User: Which surface of the Lcl C-terminal domain-containing protein from Pseudoalteromonas does this nanobody cover?

Target: MKLIKLFSMLSLFISQISMAQTCYDADLVATTPSSRFVQSDNGTVEDQLTGLMWMRCSIGQTYNSTTKACDNEAQQVTWQQALKTAKSTTFADFSDWHLPDYKQLASIVERQCVDPAVNAVLFPNTLAENYWSSTSSIDKADHAWAYAFYSGKNNLKNKNADVYLRLVRFAK

Starting nanobody: QLQLVESGGGLVQAGGSMRLSCAASGSIIDDVIGWHRQAPGKQRELVAAIGDDTAVYDDSVKGRFTISRDNTKNTVYLQMNSLKVEDTAVYYCARLDPYFIYYDYWGQGTQVTVSS

The predicted pose of the binder on its target:
């Protein structure tokens, strides 16, 4: 009886451990500290060093200014659909959103963290998965570059794969 | 190949001022340069960074510290005013790589000690 109860409690703890972001703040310096950004209640963050403005949420999610979270499920789309989505998106009274190129997307990778490799205060509920860039592969015409936010490394994906996206604009 | 050398650290009384310099061995005109600090037993943290026209500051130093650059001397400065004991740390300058991912060049550090 007591052994069975202890086993059930242990199972619950094991299943919760697998869901947490891991950050190495004792060993590595943060590359995207929150002080670099200006956060807004409209679901955007402005990177003061790059002059880029980012959506806080992945496409498909909805920013909740009360909880500071990105609610609902993120969408995965093909590369062509990601480009079309960016072109047609109006958000926070802006309509000049675009799919980030490879360098822009790299600029929000948090080298201190994995699972996901992002500052989760700035970009809550980011999936530890691939995100599209607008950069097509030079060597493989049917492929485009993504970033794998489980590790923060680049990854080459077939343009027909379903991949997550986050949009960006020039803040001016 | 780029070398960064900090200078200007030392002992200062609380409420005092100090200016740190970060001299680069080559042009840094297009670079983002940041000052970081590490107090004993704490992690290294960004204090201030400067790009082209924009400076950013940690909340703990806003209004007290000013970062600036002199591109003709390839030097970045940190003017520290109204110093507090909690500002005691080794101060490092670093360059953020062109992709804004990691710091690819670091200086050796300069000790700042603020006494009460």
């Amino acid at each position: 009886m007591k052994l069975i109860k202890l086993f059930s409690m242990l199972s619950l703890f094991i299943s919760q451990i697998s869901m947490a972001q891991t950050c190495y703040d004792a060993d590595l310096v943060a590359t995207t500290p929150s002080s670099r950004f200006v956060q807004s209640d409209n679901g955007t963050v402005e990177d003061q060093l790059t002059g880029l403005m980012w959506m806080r949420c992945s496409i498909g999610q909805t920013y909740n200014s009360t909880t500071k979270a990105c609610d609902n499920e993120a969408q995965q789309v093909t590369w062509q659909q990601a480009l079309k989505t960016a072109k047609s998106t109006t958000f926070a009274d802006f309509s000049d959103w675009h799919l980030p190129d490879y360098k822009q997307l790299a600029s929000i990778v948090e080298r201190q963290c994995v699972d996901p490799a992002v500052n989760a205060v700035l970009f809550p509920n980011t999936l530890a998965e691939n995100y599209w860039s607008s950069t097509s592969s030079i060597d493989k015409a049917d492929h485009a570059w993504a970033y794998a936010f489980y590790s923060g490394k680049n990854n080459l994906k077939n343009k027909n794969a379903d991949v997550y996206l986050r949009l960006v604009r020039f803040a001016k | 190949q780029l070398q960064l050398v900090e200078s200007g650290g030392g002992l200062v009384q609380a409420g005092g001022s100090m200016r740190l310099s970060c001299a680069a061995s080559g042009s840094i005109i297009d670079d983002v340069i940041g000052w970081h600090r590490q107090a004993p037993g704490k992690q290294r943290e960004l204090v201030a960074a400067i790009g082209d026209d924009t400076a950013v500051y940690d909340d703990s130093v806003k209004g007290r510290f000013t970062i600036s650059r002199d591109n003709t001397k390839n030097t970045v400065y940190l003017q520290m005013n109204s110093l507090k004991v909690e500002d005691t740390a080794v101060y490092y300058c670093a360059r953020l790589d062109p992709y804004f991912i990691y710091y690819d060049y670091w200086g050796q550090g300069t000790q700042v000690t603020v006494s009460s």

Reply: It covers a patch of loops and helices where exposed hydrophobic side chains lie among polar and charged ones. All structures and binding effects here are computed by a model, not measured. Numbering is sequential along each chain and follows no antibody scheme. Each mutant is compared with its parent, the best nanobody so far.

User: How does tyrosine 99 to tryptophan with isoleucine 101 to glutamine compare with the start in affinity?

Reply: It is predicted to outperform the start, and becomes the parent. In CDR3, Tyr99 rests against the target's Lys103. The larger Trp99 also reaches target Thr50, Leu52 and Gln104, and forms a backbone hydrogen bond with Ser107. Gln101 gives up isoleucine's packing against target Ala106 and Arg111, but extends a single hydrogen bond with Thr31 into a network including Arg36, Ser107 and Val109.

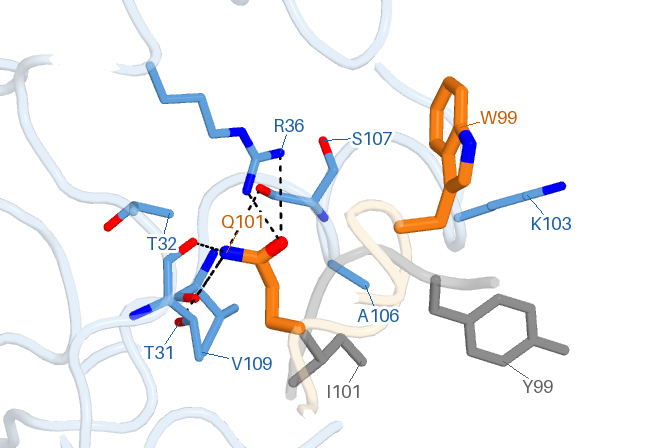
Tyrosine 99 to tryptophan and isoleucine 101 to glutamine, with old side chains gray, new ones orange, and target residues including Thr31, Arg36, Lys103 and Ser107 blue. Here and below, any dashes link polar atoms that lie close in one sampled model; some don't hold up in repeat predictions, and the text doesn't count them.

User: Rate tryptophan 99 to tyrosine: helps, hurts, or neutral?

Reply: It hurts predicted binding badly. No reliable complex emerges, even with Gln101 retained. This parent evidently depends on tryptophan, probably because its broader ring spans the target from Thr50 to Gln104.

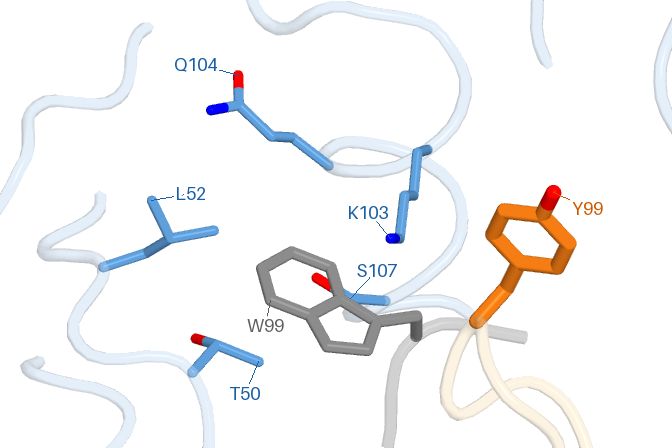
Tryptophan 99 to tyrosine, beside target Thr50, Leu52, Lys103, Gln104 and Ser107.

User: Would ordering valine 56 to threonine give me a better binder?

Reply: No, a far worse one is predicted. Val56 in CDR2 lies against target Arg36 and Gln48, and the mutant cannot be placed with confidence. Threonine has nearly the same shape but swaps a methyl for a hydroxyl, suggesting that this spot needs a nonpolar surface.

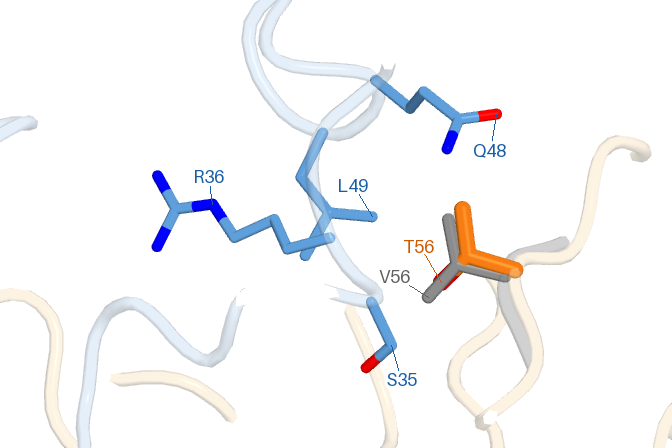
Valine 56 to threonine, laid onto the parent's pose near target Arg36, Gln48 and Leu49.

User: How does phenylalanine 100 to glycine compare with the parent?

Reply: Its predicted affinity falls far short. Phe100 in CDR3 contacts target Lys103 and Ala106, while its backbone hydrogen-bonds to Arg111. The mutant has no dependable bound structure. Losing the ring and loosening the loop may be more than this parent can absorb.

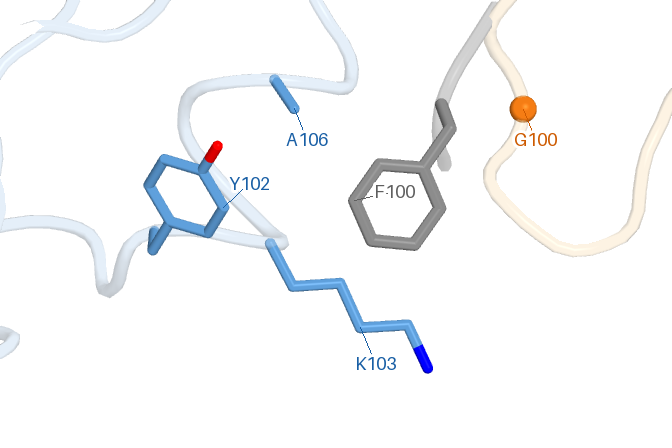
Phenylalanine 100 to glycine, laid onto the parent's pose near target Tyr102, Lys103 and Ala106.

User: How do you rate aspartate 58 to threonine with leucine 96 to valine?

Reply: The pair hurts modelled binding severely and leaves the docking uncertain. Asp58 in CDR2 only grazes target Ser35, as Leu96 in CDR3 does target Arg36 and Leu49. Such light contacts do not explain the loss.

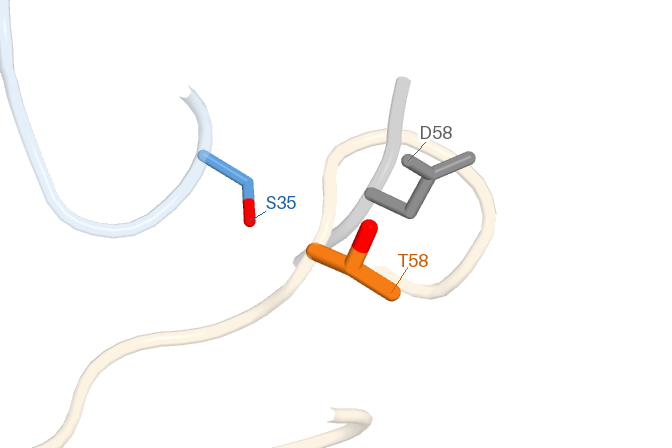
Aspartate 58 to threonine, beside target Ser35.

User: Would tyrosine 57 to arginine with tyrosine 103 to lysine give a better binder?

Reply: No, it is expected to be far worse, with no convincing complex. Tyr57 in CDR2 merely brushes target Ser35, whereas Tyr103 in CDR3 covers target Val29 and Thr31 and hydrogen-bonds to the Ala30 backbone. Lysine plausibly replaces that ring poorly, though either mutation could be responsible.

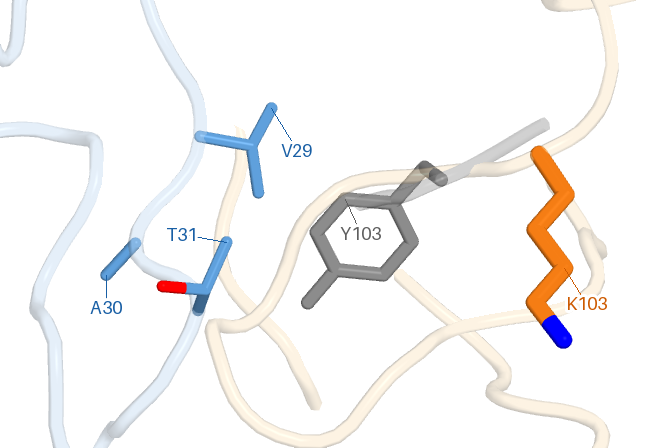
Tyrosine 103 to lysine, laid onto the parent's pose near target Val29, Ala30 and Thr31.

User: How does glycine 51 to aspartate with tyrosine 57 to phenylalanine compare?

Reply: It falls far below the parent in predicted affinity, and its placement is unresolved. Gly51 in CDR2 sits at the edge of target Leu49, so aspartate may force a charge against a hydrophobic side chain. Removing the binder's Tyr57 hydroxyl could also contribute.

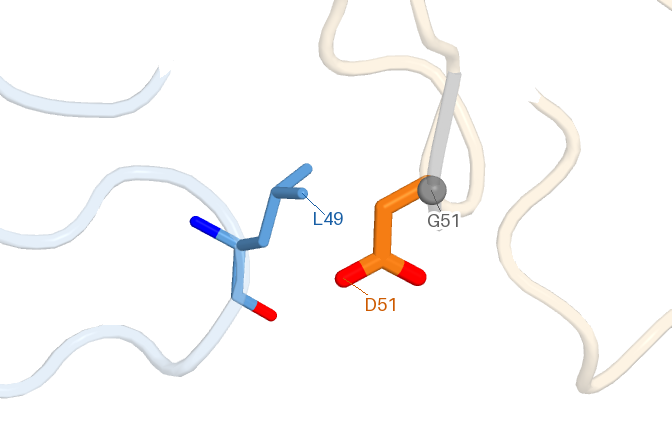
Glycine 51 to aspartate, laid onto the parent's pose near target Leu49.

User: Does leucine 96 to tryptophan help, hurt, or do neither?

Reply: It hurts greatly in the prediction, which gives no trustworthy arrangement. Leu96 only just reaches target Arg36 and Leu49, but light contact need not mean spare room, and tryptophan may be too bulky.

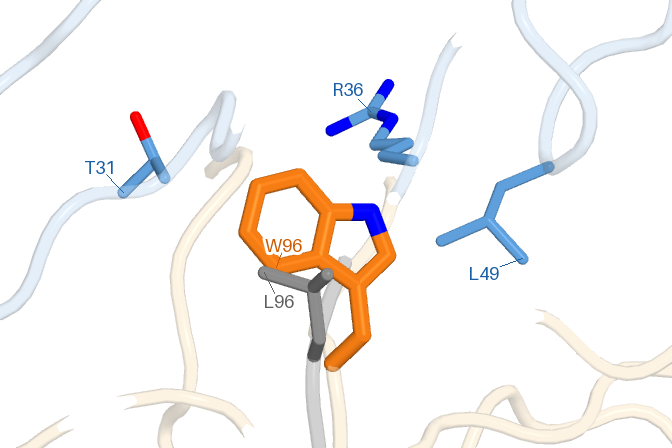
Leucine 96 to tryptophan, laid onto the parent's pose near target Thr31, Arg36 and Leu49.

User: Would I get a better binder from threonine 54 to arginine with valine 56 to isoleucine?

Reply: No, an equivalent one is predicted, so the parent stays. Arg54 in CDR2 meets target Gln48 as threonine does. Ile56 keeps valine's contacts and adds target Leu49, remaining nonpolar and branched near the backbone. Elsewhere, the binder's Gln101 loses hydrogen bonds and Phe100 leaves target Lys103, perhaps offsetting that gain.

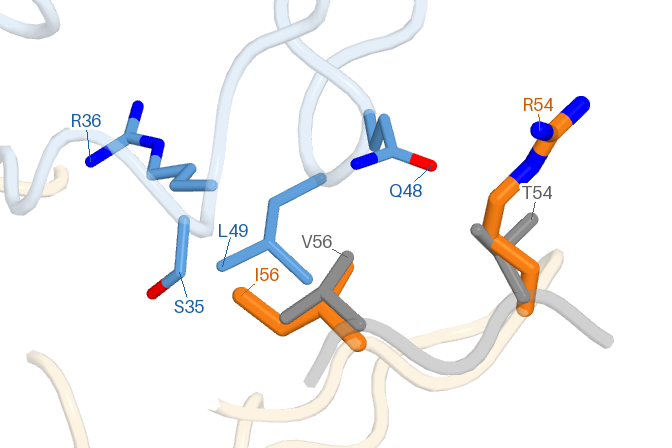
Threonine 54 to arginine and valine 56 to isoleucine, beside target Arg36, Gln48 and Leu49.

User: How does aspartate 58 to glycine compare in affinity?

Reply: It matches the parent closely in the prediction and is not kept. Either residue just skims target Ser35, so the aspartate side chain seems dispensable. The binder's Val56 gains contact with target Leu49, while Gln101 loses bonds to the target backbone at Thr31 and Val109.

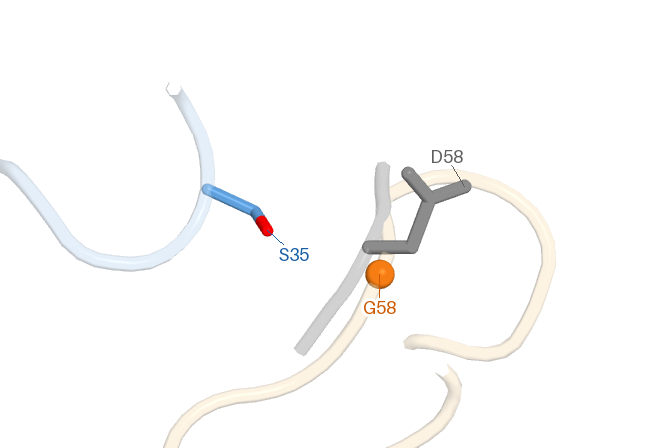
Aspartate 58 to glycine, beside target Ser35.

User: What is the rating for tyrosine 103 to leucine?

Reply: It hurts computed binding sharply, leaving no credible complex. Hydrophobicity alone appears insufficient here. Leucine lacks both the flat ring that lies over target Val29 and Thr31 and a hydroxyl for hydrogen bonding.

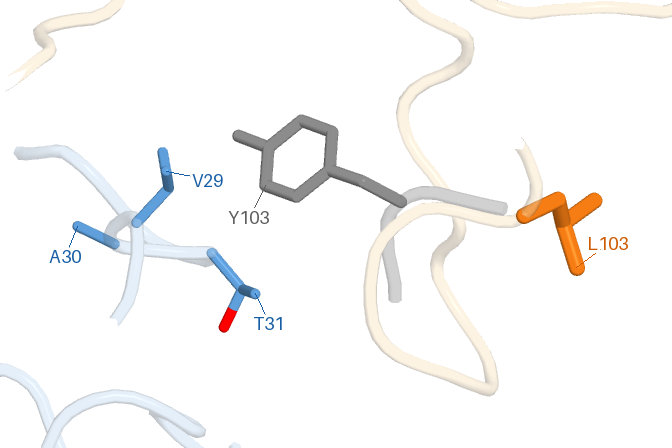
Tyrosine 103 to leucine, laid onto the parent's pose near target Val29, Ala30 and Thr31.

User: Would ordering valine 32 to serine with tyrosine 103 to alanine improve on the parent?

Reply: No, predicted binding is far worse, and the docking is unclear. Val32 in CDR1 touches target Leu49, and serine makes that position small and polar, while alanine removes the ring over target Val29. Two hydrophobic contacts probably suffer at once.

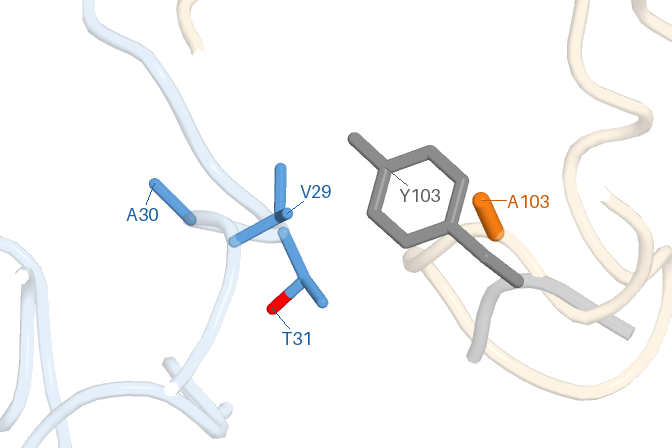
Tyrosine 103 to alanine, laid onto the parent's pose near target Val29, Ala30 and Thr31.

User: How does valine 32 to isoleucine with glycine 51 to valine compare?

Reply: It outperforms the parent in predicted affinity, and both mutations carry forward. Ile32 keeps the contact with target Leu49, and Val51 now presses against that leucine, which glycine hardly reaches. Fuller burial of Leu49 is a likely reason, though neither mutation is isolated. In CDR3, Pro98 gains target Thr50 and Trp99 settles against target Ser107. Meanwhile, the binder's Thr54 and Phe100 release target Gln48 and Lys103, respectively.

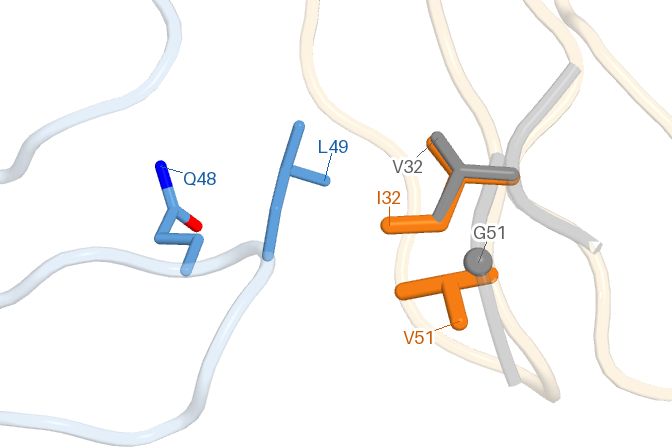
Valine 32 to isoleucine and glycine 51 to valine, beside target Gln48 and Leu49.

User: Rate isoleucine 32 to aspartate with phenylalanine 100 to leucine.

Reply: It hurts heavily in the model, with no secure placement. Aspartate would put a charge where Ile32 covers target Leu49, a plausible cause. Phe100 now holds target Arg111 through its backbone, and the effect of leucine there cannot be separated out.

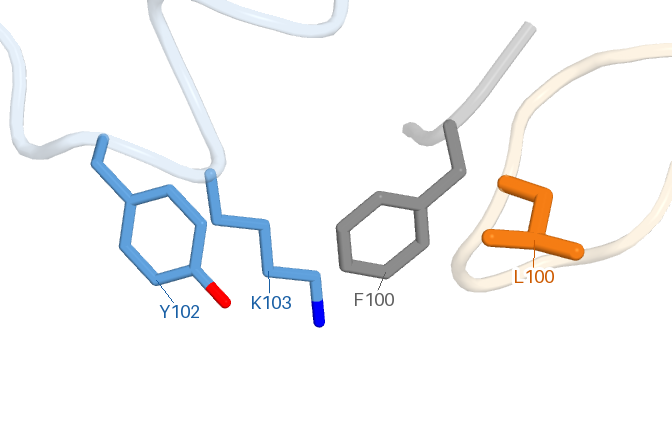
Phenylalanine 100 to leucine, beside target Tyr102 and Lys103.

User: Would valine 56 to leucine with aspartate 58 to leucine make a better binder?

Reply: No, a much worse one is expected. Leu56 retains target Gln48 and Leu49 and adds Arg36, while Leu58 still scarcely meets target Ser35. However, the binder loses hydrogen bonds from Phe100 to target Arg111 and from Gln101 to target Thr31. The altered CDR2 shape may unsettle CDR3.

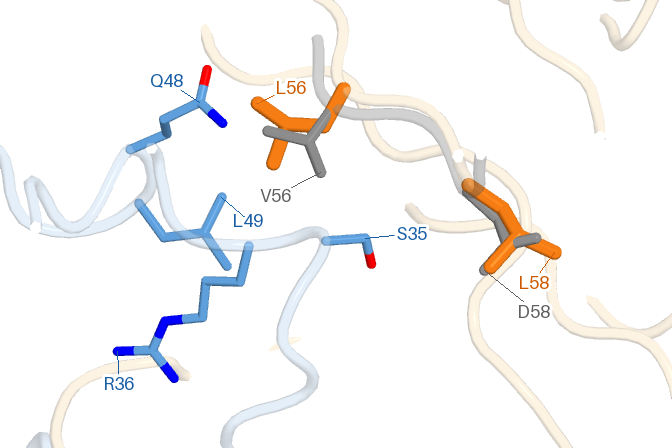
Valine 56 to leucine and aspartate 58 to leucine, beside target Ser35, Arg36, Gln48 and Leu49.

User: How does phenylalanine 100 to glycine compare with the current parent?

Reply: It is predicted to outperform it by a wide margin, and becomes the parent. The backbone hydrogen bond at this position switches from target Arg111 to Arg36. The binder's Gln101 picks up target Ala106 and Arg111, and its Ala49 meets target Leu49, although Pro98 and Trp99 leave target Thr50. Glycine may let the loop seat more favorably.

The same mutation fares badly in the earlier parent, which differs only at positions 32 and 51. With Ile32 and Val51 present, the ring no longer rests on target Lys103, and a firmer hold on Leu49 may make it expendable.

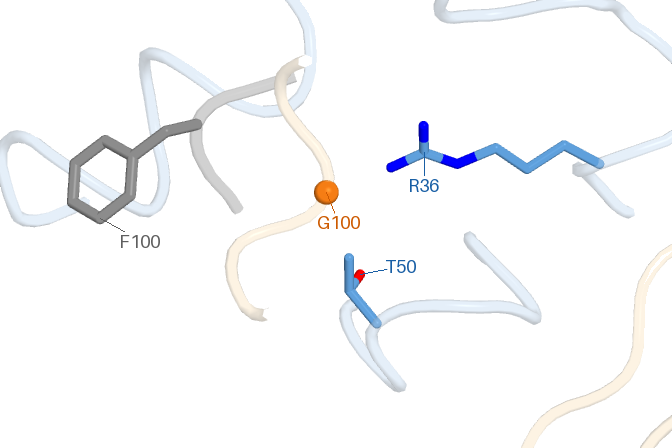
Phenylalanine 100 to glycine, with the old binder laid onto the new pose near target Arg36 and Thr50.

User: Is valine 51 to leucine with tyrosine 57 to tryptophan helpful, harmful, or neutral?

Reply: It is predicted to be very harmful, and no reliable pose results. Leucine may overfill the space Val51 occupies against target Leu49, or tryptophan may fit poorly near target Ser35.

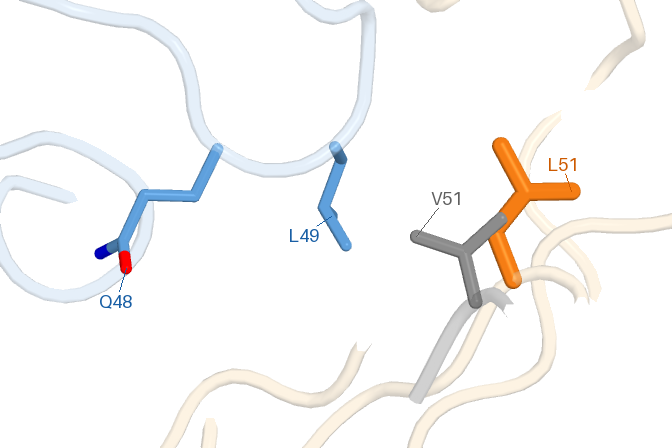
Valine 51 to leucine, beside target Gln48 and Leu49.

User: Would ordering glycine 100 to tyrosine give me a better binder?

Reply: No, the prediction is far worse. Tyr100 reaches target Lys103, and its backbone bond returns from Arg36 to Arg111. The binder's Pro98 and Trp99 regain target Thr50, but Ala49 and Val56 lose target Leu49, and Gln101 loses target Ala106. A ring seems to restore the earlier loop arrangement at the expense of more useful packing.

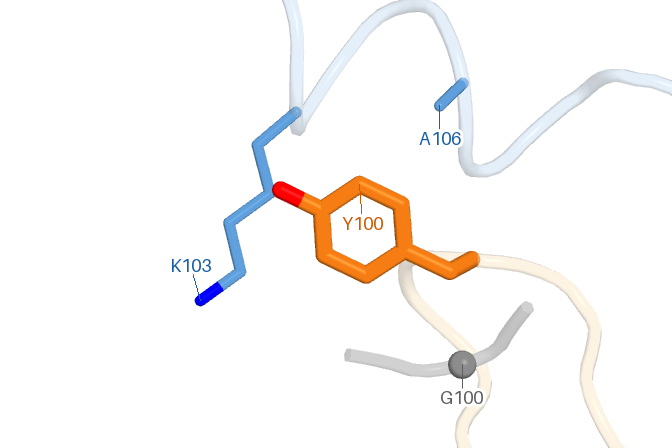
Glycine 100 to tyrosine, with the old binder laid onto the new pose near target Lys103 and Ala106.

User: Which design is best overall?

Reply: The nanobody carrying Ile32, Val51, Trp99, Gly100 and Gln101 has a confidently modelled interface and is predicted to bind far better than the start.

Its sequence: QLQLVESGGGLVQAGGSMRLSCAASGSIIDDIIGWHRQAPGKQRELVAAIVDDTAVYDDSVKGRFTISRDNTKNTVYLQMNSLKVEDTAVYYCARLDPWGQYYDYWGQGTQVTVSS

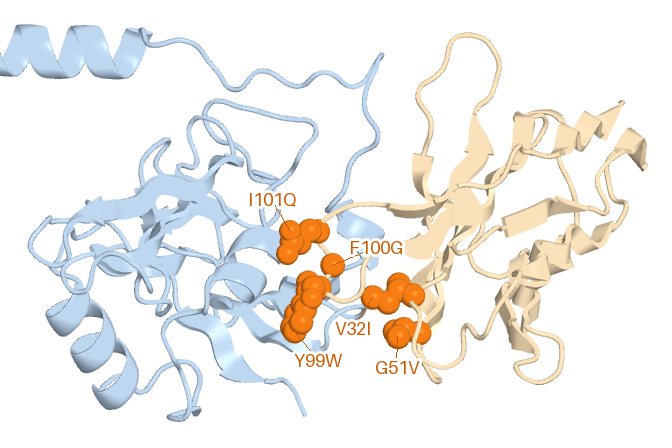
The whole final complex, with the target pale blue, the binder pale orange, and side chains that differ from the start as orange spheres.

User: What does this target want from a binder?

Reply: The predictions favor close hydrophobic cover over two target residues. Leu49 is surrounded by the binder's Ile32, Ala49, Val51, Val56 and Leu96, all small or medium aliphatic residues. Target Val29 is covered by Tyr103, best kept as tyrosine, with framework Arg44 and Trp106. Nearby, framework Gln43 and Leu46 meet target Asp25 and Pro33.

In CDR3, they favor a broad Trp99 against target Lys103, accompanied by a polar Gln101 bonding to target Arg111. Gly100 offers its backbone to target Arg36, but is favored only in the parent with Ile32 and Val51.

They disfavor polarity at binder position 56, tryptophan at 96, and an aromatic ring at 100 once Ile32 and Val51 are in place. Charge at 32 or 51, leucine at 51 or 56, and replacing Tyr57 also look risky, though that evidence comes only from paired mutations.